The starting design is an 88-residue helical minibinder that lays its first two helices against an antitoxin Xre/MbcA/ParS-like toxin-binding domain-containing protein from Oxalobacteraceae.

Target: MLVRESDTMPVFDRDFDSFLVFLNGETRRPAISPRSFARAFNFDLQSLAAAARVHRNTITRAPESESVQRYLRESVRVVRAAADVSHSIEKAIYWYRNHPIPTFDYKTGQQLISEGRTDDVVKYLQSLRQGFSG

Starting binder: HMLSPEYKEKLKIRLELLDEVEKAAKEVLELLKKSENEKKGFDLYMRVLDLGSSMNEFEDPEIDEVIKESKKELDYIKKEIEKRKKSN

Here is the predicted structure of the unmutated complex.
């Protein structure tokens, strides 16, 4: 794994197992660390709280609560589906954060997850993977 | 104000289930480290995390249903863990 001198983030590429281990972070419990998630997904904590529709204090004081963890898990599920298309976790994260989807009123994957539409996004990504691979 | 003895016993059962879920999650994570990017391993890990966080609700008027469904899900997860140990 190559790490740039000015960048402390590892590059995961297609290695989802290392990605999941990184997202568990330094927690002793099997959960997704919001701090590690924020680093990987390029959120600050206020933006993450807004996306997850929780108060910022919920992230710092109750990081393992269902409300926080649900958003983190759903985001990881979308990134997995996007990486199956892009063949890169980094590209999938960029897409998740930034790519407006025309058929969803130009909302991003991140916005759709915040609205409770994770299944719609995953179905969309699965259709892209399958539709013209013949 | 104070929880009934019956409800306190159900909370004890749920806490015991949560301990088993945390143990299962550690086992799945260890299996992921041995398996390279297996989709079924990813799906199983996400399922274990779903189960664990769902049992963090302290106030649950349907605690009997939560216990029943959690036991079923945990049993499924344990069976999948054993299958993967045999496959690896």
């Amino acid at each position: 794994m190559l790490v740039r001198e000015s960048d402390t983030m590892p590059v995961f590429d297609r290695d989802f197992d290392s990605f999941l281990v990184f997202l568990n972070g330094e927690t002793r419990r099997p959960a997704i660390s919001p701090r590690s998630f924020a680093r990987a997904f390029n959120f600050d904590l206020q933006s993450l709280a807004a996306a997850a529709r929780v108060h910022r204090n919920t992230i710092t004081r109750a990081p393992e609560s269902e409300s926080v963890q649900r958003y983190l898990r759903e985001s990881v599920r979308v990134v997995r589906a996007a990486a199956d298309v892009s063949h890169s976790i980094e590209k999938a994260i960029y897409w998740y954060r930034n790519h407006p989807i025309p058929t969803f009123d130009y909302k991003t994957g991140q916005q759709l997850i915040s609205e409770g539409r994770t299944d719609d996004v995953v179905k969309y990504l699965q259709s892209l993977r399958q539709g013209f691979s013949g | 104000h104070m929880l009934s003895p019956e409800y306190k016993e159900k909370l004890k059962i749920r806490l015991e289930l949560l301990d088993e879920v945390e143990k299962a999650a550690k086992e799945v994570l260890e299996l992921l480290k041995k398996s390279e990017n297996e989709k079924k391993g990813f799906d199983l890990y996400m399922r274990v995390l779903d189960l664990g966080s769902s049992m963090n609700e302290f106030e649950d008027p349907e605690i009997d249903e939560v216990i029943k469904e959690s036991k079923k899900e945990l049993d499924y997860i344990k069976k999948e863990i054993e299958k993967r140990k045999k496959s690896n």

From binder helix 1, A25, L32 and K33 rest on target P30, D17 and V21, respectively. On helix 2, binder F42, Y45, M46 and L49 cover a surface that includes target F16, L20, I32 and V76. Binder D50 forms salt bridges with target R73 and R77, and binder S53 hydrogen-bonds to target E66 and R73. All structures and binding effects here, however plausible, are computed rather than measured.

Each candidate mutates the parent sequence, meaning the best design up to that point. Mutations always refer to the binder.

## Candidate 1

L15D/E22T ranks better than the start, and both mutations carry forward. Neither residue at binder position 15 keeps a target contact. T22, also on helix 1, brushes the target's R28–P30 loop much as the glutamate does, while binder L18 and V21 gain packing on that loop and binder N37 loses its hydrogen bonds to the target backbone. Closer seating on the loop may explain the gain.

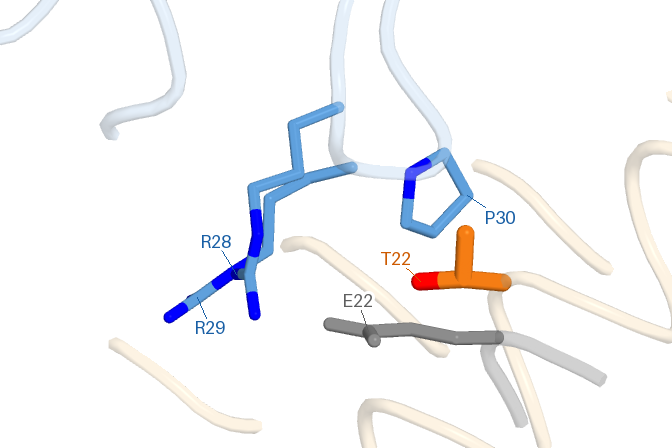
E22T beside target R28, R29 and P30, with the old side chain gray, the new one orange and target residues blue. In every panel, a dashed line is a polar contact in that particular model; only those that persist from model to model count as bonds in the text.

## Candidate 2

E38L is superior by the score and is kept. On helix 2, the glutamate pairs with target R80 but also lies near the negative target D17. Leucine gives up the salt bridge, and its backbone hydrogen-bonds to D17. Relief of repulsion plausibly outweighs the loss in this particular pose.

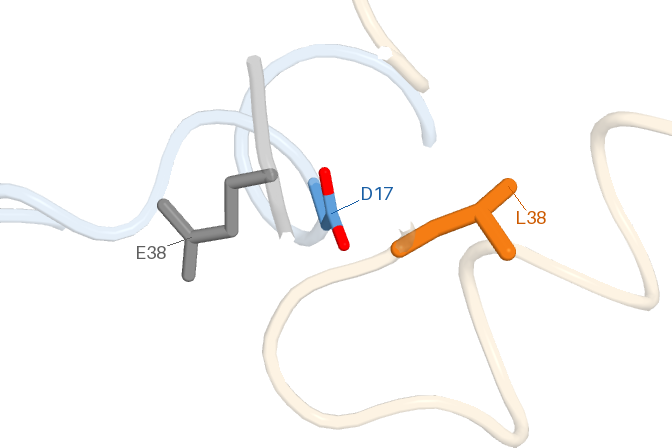
E38L near target D17, with the old binder laid onto the new pose.

## Candidate 3

T22R/N37S/F42Y ranks far worse, with no reliable bound arrangement. In the parent sequence, T22 lies on target P30, N37 grazes target D17, and F42 sits among target F16, L20, V76 and R80. A hydroxyl may be costly in that largely nonpolar site, but the three effects cannot be separated.

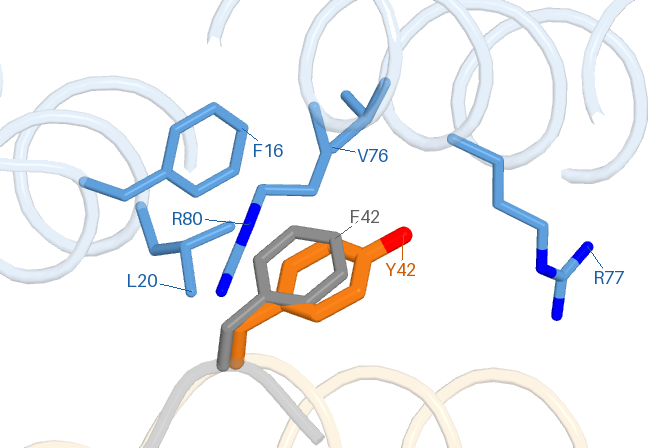
F42Y among target F16, L20, V76, R77 and R80.

## Candidate 4

By the score, G52V is far inferior. The helix 2 glycine only just reaches target P30, and the mutant cannot be placed with confidence. Crowding by the branched valine is possible in this background, though no contacts establish it.

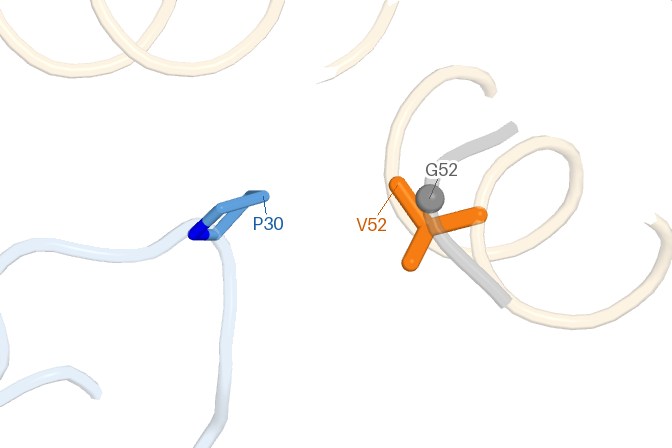
G52V next to target P30.

## Candidate 5

E36K ranks better and joins the parent sequence. Both side chains merely skim target D17 from the start of helix 2, but a positive charge should suit that acidic neighbor better than a negative one. Farther away, binder D19 gains a salt bridge with target R29.

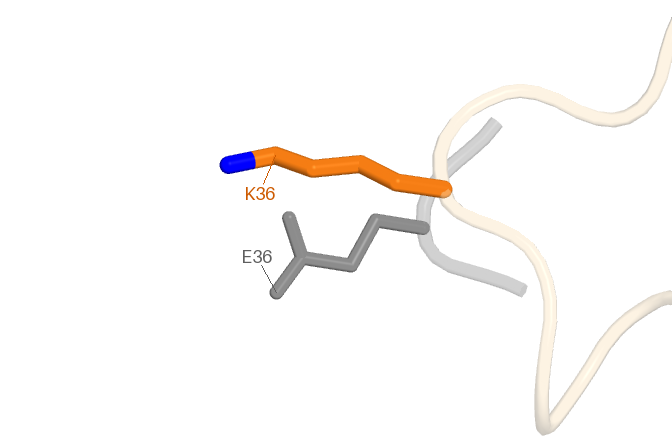
E36K, with no target residue close enough to be drawn.

## Candidate 6

With D50N/E57P, the design ranks far worse. Binder position 50 trades its salt bridge with target R73 for a neutral hydrogen bond and packing, while loop position 57 moves from target E66 to R29. The bridge between binder D19 and target R29 also disappears. Lost charge pairing, proline's rigid backbone or both could be responsible.

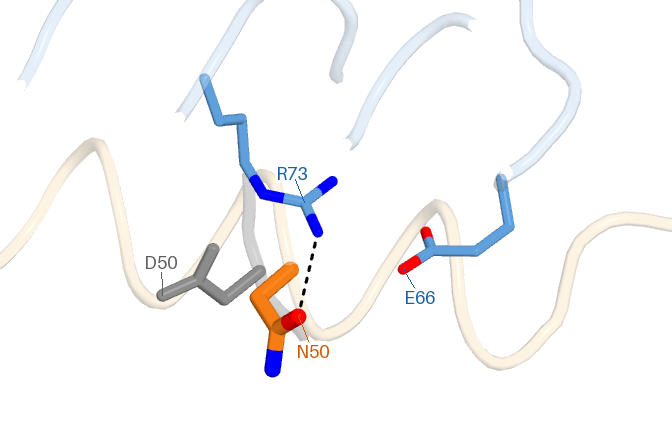
D50N with target E66 and R73.

## Candidate 7

L38E/E57N/R84I is far inferior by the score. Binder position 38 loses its backbone hydrogen bond to target D17, and position 57 lets go of target E66. Position 84, on helix 3, has no lasting contact either way. Binder D50 also comes near the like-charged target E66, suggesting a less favorable seating.

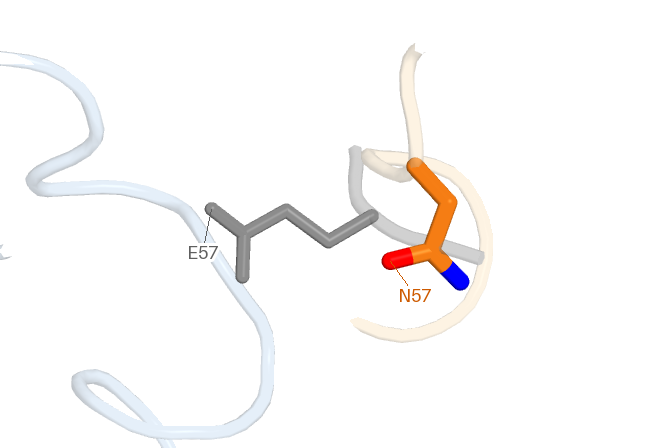
E57N, with the old binder laid onto the new pose and no target residue near enough to draw.

## Candidate 8

A25S/M46V/D50N ranks far worse and yields no dependable pose. It adds polarity where A25 meets target P30, shortens the methionine lying along target R73 and R77, and neutralizes the aspartate paired with R73. Any of these could contribute.

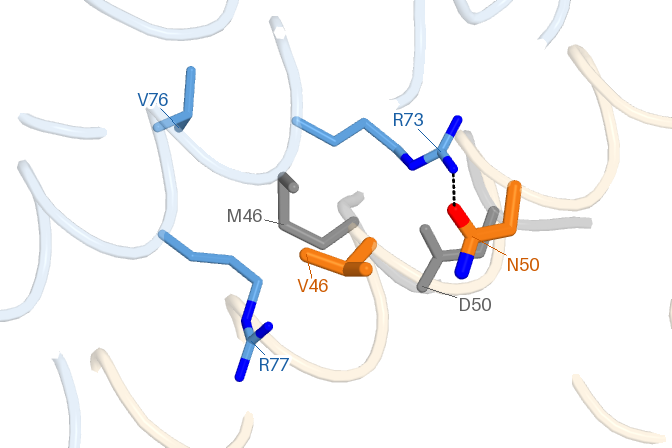
D50N and M46V facing target R73, V76 and R77.

## Candidate 9

The single mutation L32K ranks far worse. The helix 1 leucine rests against target D17 and L20, whereas the lysine variant has no well-defined placement. Although lysine could in principle pair with D17, putting a charge against the hydrophobic L20 probably costs more.

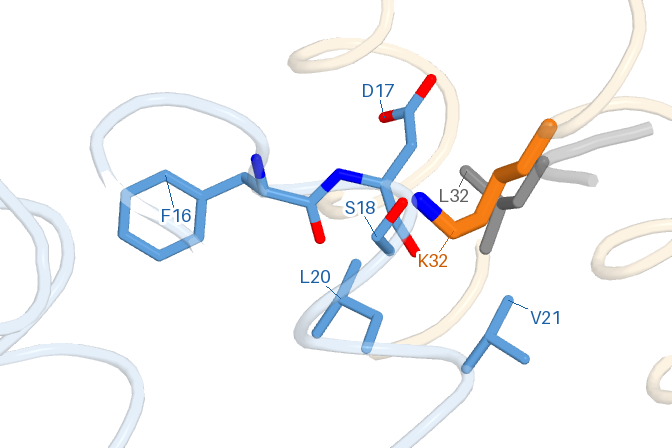
L32K laid onto the earlier design's pose, near target F16, D17, L20 and V21.

## Candidate 10

L29A/L32I/Y45R is far inferior by the score, and its docking is uncertain. In the parent sequence, L29 covers target V21 and N24, L32 and Y45 both touch target L20, and Y45 hydrogen-bonds to target N24. Shrinking, reshaping and charging these side chains together likely disrupts their shared patch.

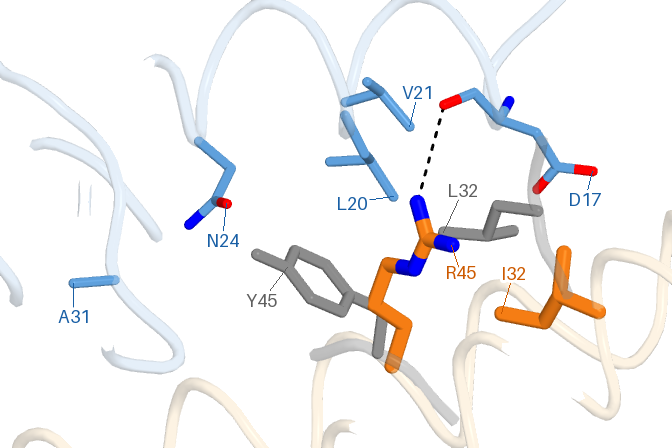
Y45R and L32I around target D17, L20, V21, N24 and A31.

## Candidate 11

F42L alone ranks far worse. The helix 2 phenylalanine spans target F16, L20, V76 and R80, and with leucine no trustworthy complex emerges. Since leucine is also hydrophobic, the site appears to need the size and flat shape of the ring.

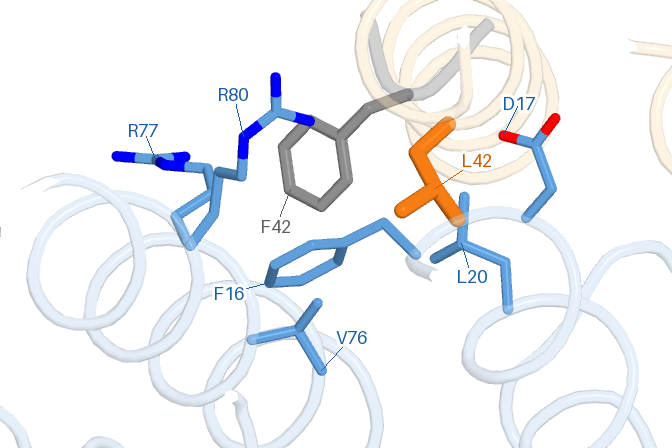
F42L laid onto the earlier design's pose, amid target F16, L20, V76 and R80.

## Candidate 12

The combination L38E/F42Y/L49I ranks far worse. Binder E38 touches target R14 in place of the backbone bond to target D17, and Y42 loses target V76. Binder I49 retains the leucine's partners, target P30, A31, I32 and R73. A poor fit for tyrosine would agree with candidate 3, but neither candidate isolates it.

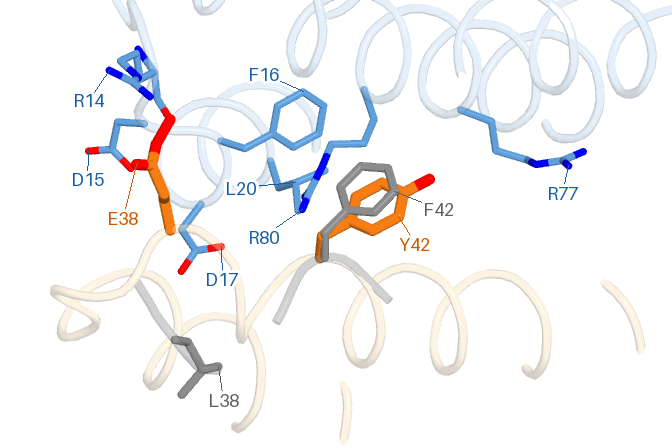
F42Y and L38E with target R14, F16, D17, L20 and R80.

## Candidate 13

L32M/L38E/G52V is superior by the score and becomes the parent sequence. Binder M32 keeps target D17 and L20 and extends to V21. Binder V52 now settles on target P30, while binder E38 lies against target R14 and D15 and makes main-chain hydrogen bonds with target F16 and D17.

G52V alone is strongly unfavorable, so its effect depends on the accompanying mutations. Flexible methionine and the altered contacts at the start of helix 2 may let the binder accommodate the valine.

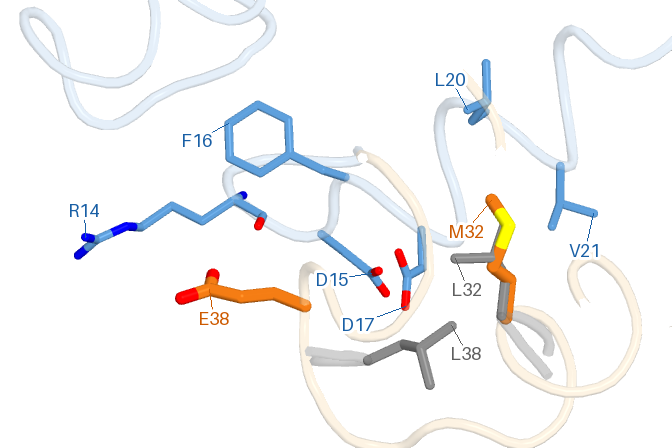
L32M and L38E beside target R14, D15, F16, D17, L20 and V21.

## Candidate 14

K33M ranks about the same and is not retained. The helix 1 lysine touches target V21, whereas methionine only grazes target D17. Binder L29 leaves target N24 and picks up D17, L20 and V21, which may offset the loss.

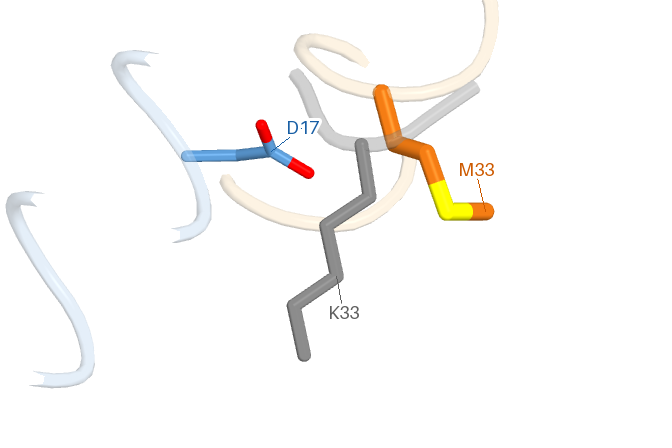
K33M near target D17, with the old binder laid onto the new pose.

## Candidate 15

S35P/E57N/R84I ranks better, and all three mutations are kept. Binder E57 sits beside the similarly charged target E66. Asparagine removes that repulsion, hydrogen-bonds to the backbone of target E64 and E66, and nestles against S65 and E66. Binder P35 and I84 make no persistent target contact, so N57 is the likeliest contributor, though it is not tested alone. In candidate 7, on a different background, the same asparagine finds no partner.

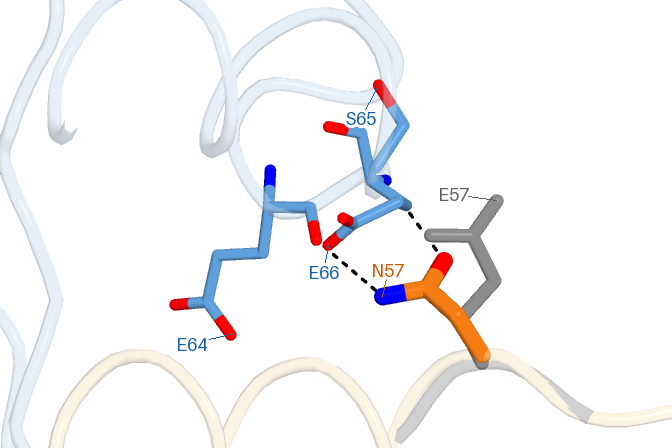
E57N with target E64, S65 and E66, the old binder laid onto the new pose.

## Candidate 16

By the score, M46I is about level with the parent sequence, so methionine stays. Isoleucine keeps target R77 but no longer reaches target V76. Binder F42 gains contact with R77, perhaps compensating.

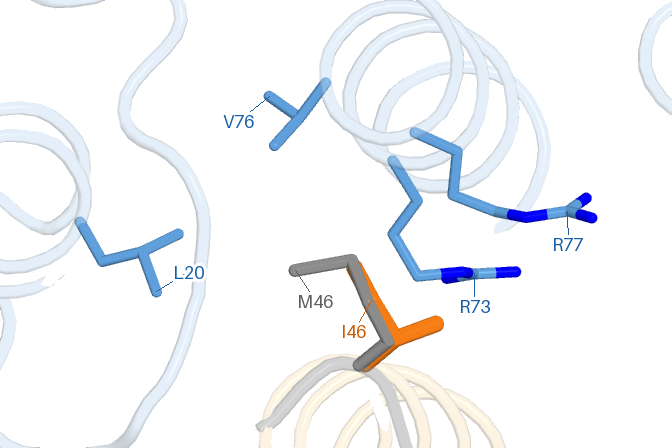
M46I among target L20, R73, V76 and R77.

## Candidate 17

L18A/F42V/Y45E ranks far worse, leaving no convincing pose. It trims the leucine resting on target R29, removes the ring at binder position 42, and puts an acid where tyrosine covers target L20. Given candidate 11, losing the phenylalanine might be enough, although the other mutations could add to the damage.

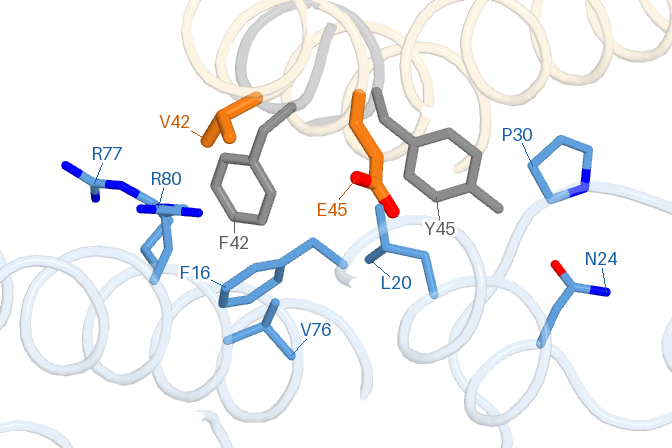
F42V and Y45E laid onto the earlier design's pose, near target F16, L20, N24, V76 and R80.

## Candidate 18

Y45L is inferior by the score. Leucine still touches target L20, and binder M46 joins it there, but binder L29 and M32 lose that contact. The larger aromatic side chain may help organize both helices around L20.

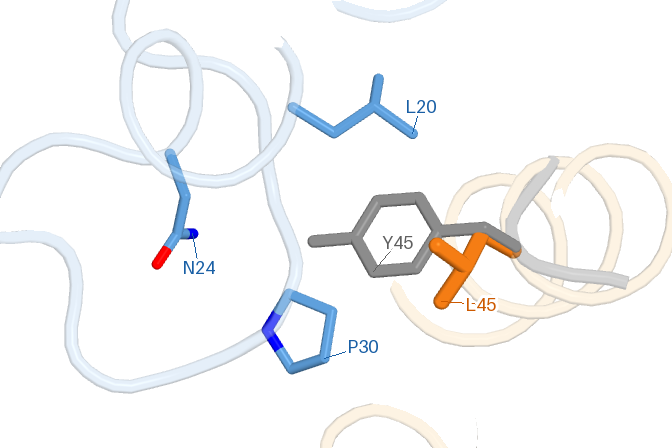
Y45L beside target L20, N24 and P30.

## The best design and what the target wants

Candidate 15 is the best overall, ranking far better than the start with a confidently predicted interface. It carries L15D/E22T/L32M/S35P/E36K/G52V/E57N/R84I, and position 38 is back to its original glutamate.

Final binder: HMLSPEYKEKLKIRDELLDEVTKAAKEVLELMKKPKNEKKGFDLYMRVLDLVSSMNNFEDPEIDEVIKESKKELDYIKKEIEKIKKSN

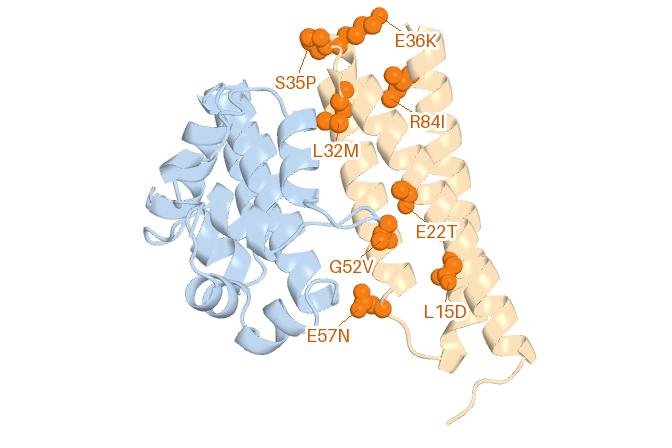
The final complex, with the target pale blue, the binder pale orange and side chains that differ from the start as orange spheres.

The predictions favor a hydrophobic center built on binder F42, against target F16, L20, V76 and R80. Next to it, target L20 is best served by tyrosine at binder position 45 and nonpolar side chains at 29 and 32. Binder T22, A25, V48, L49 and V52 gather around target P30, although the valine is favored only in the company of other mutations. Binder position 46 accepts methionine or isoleucine, and position 33 lysine or methionine.

Around the edge, the modelled interface pairs opposite charges: binder D19 with target R28 and R29, binder E38 with target R80, binder K39 with target D84, and binder D50 with target R73. The target's acidic E64–E66 stretch takes neutral hydrogen-bonding partners, binder S53, N56 and N57.

The predictions argue against smaller aliphatic residues in place of binder F42 or Y45, lysine at 32 and glutamate at 36. Tyrosine at 42 and loss of the acid at 50 also look unfavorable, though both appear only in combinations. Preferences at binder positions 38 and 52 shift with the surrounding sequence, so they are best judged together with position 32.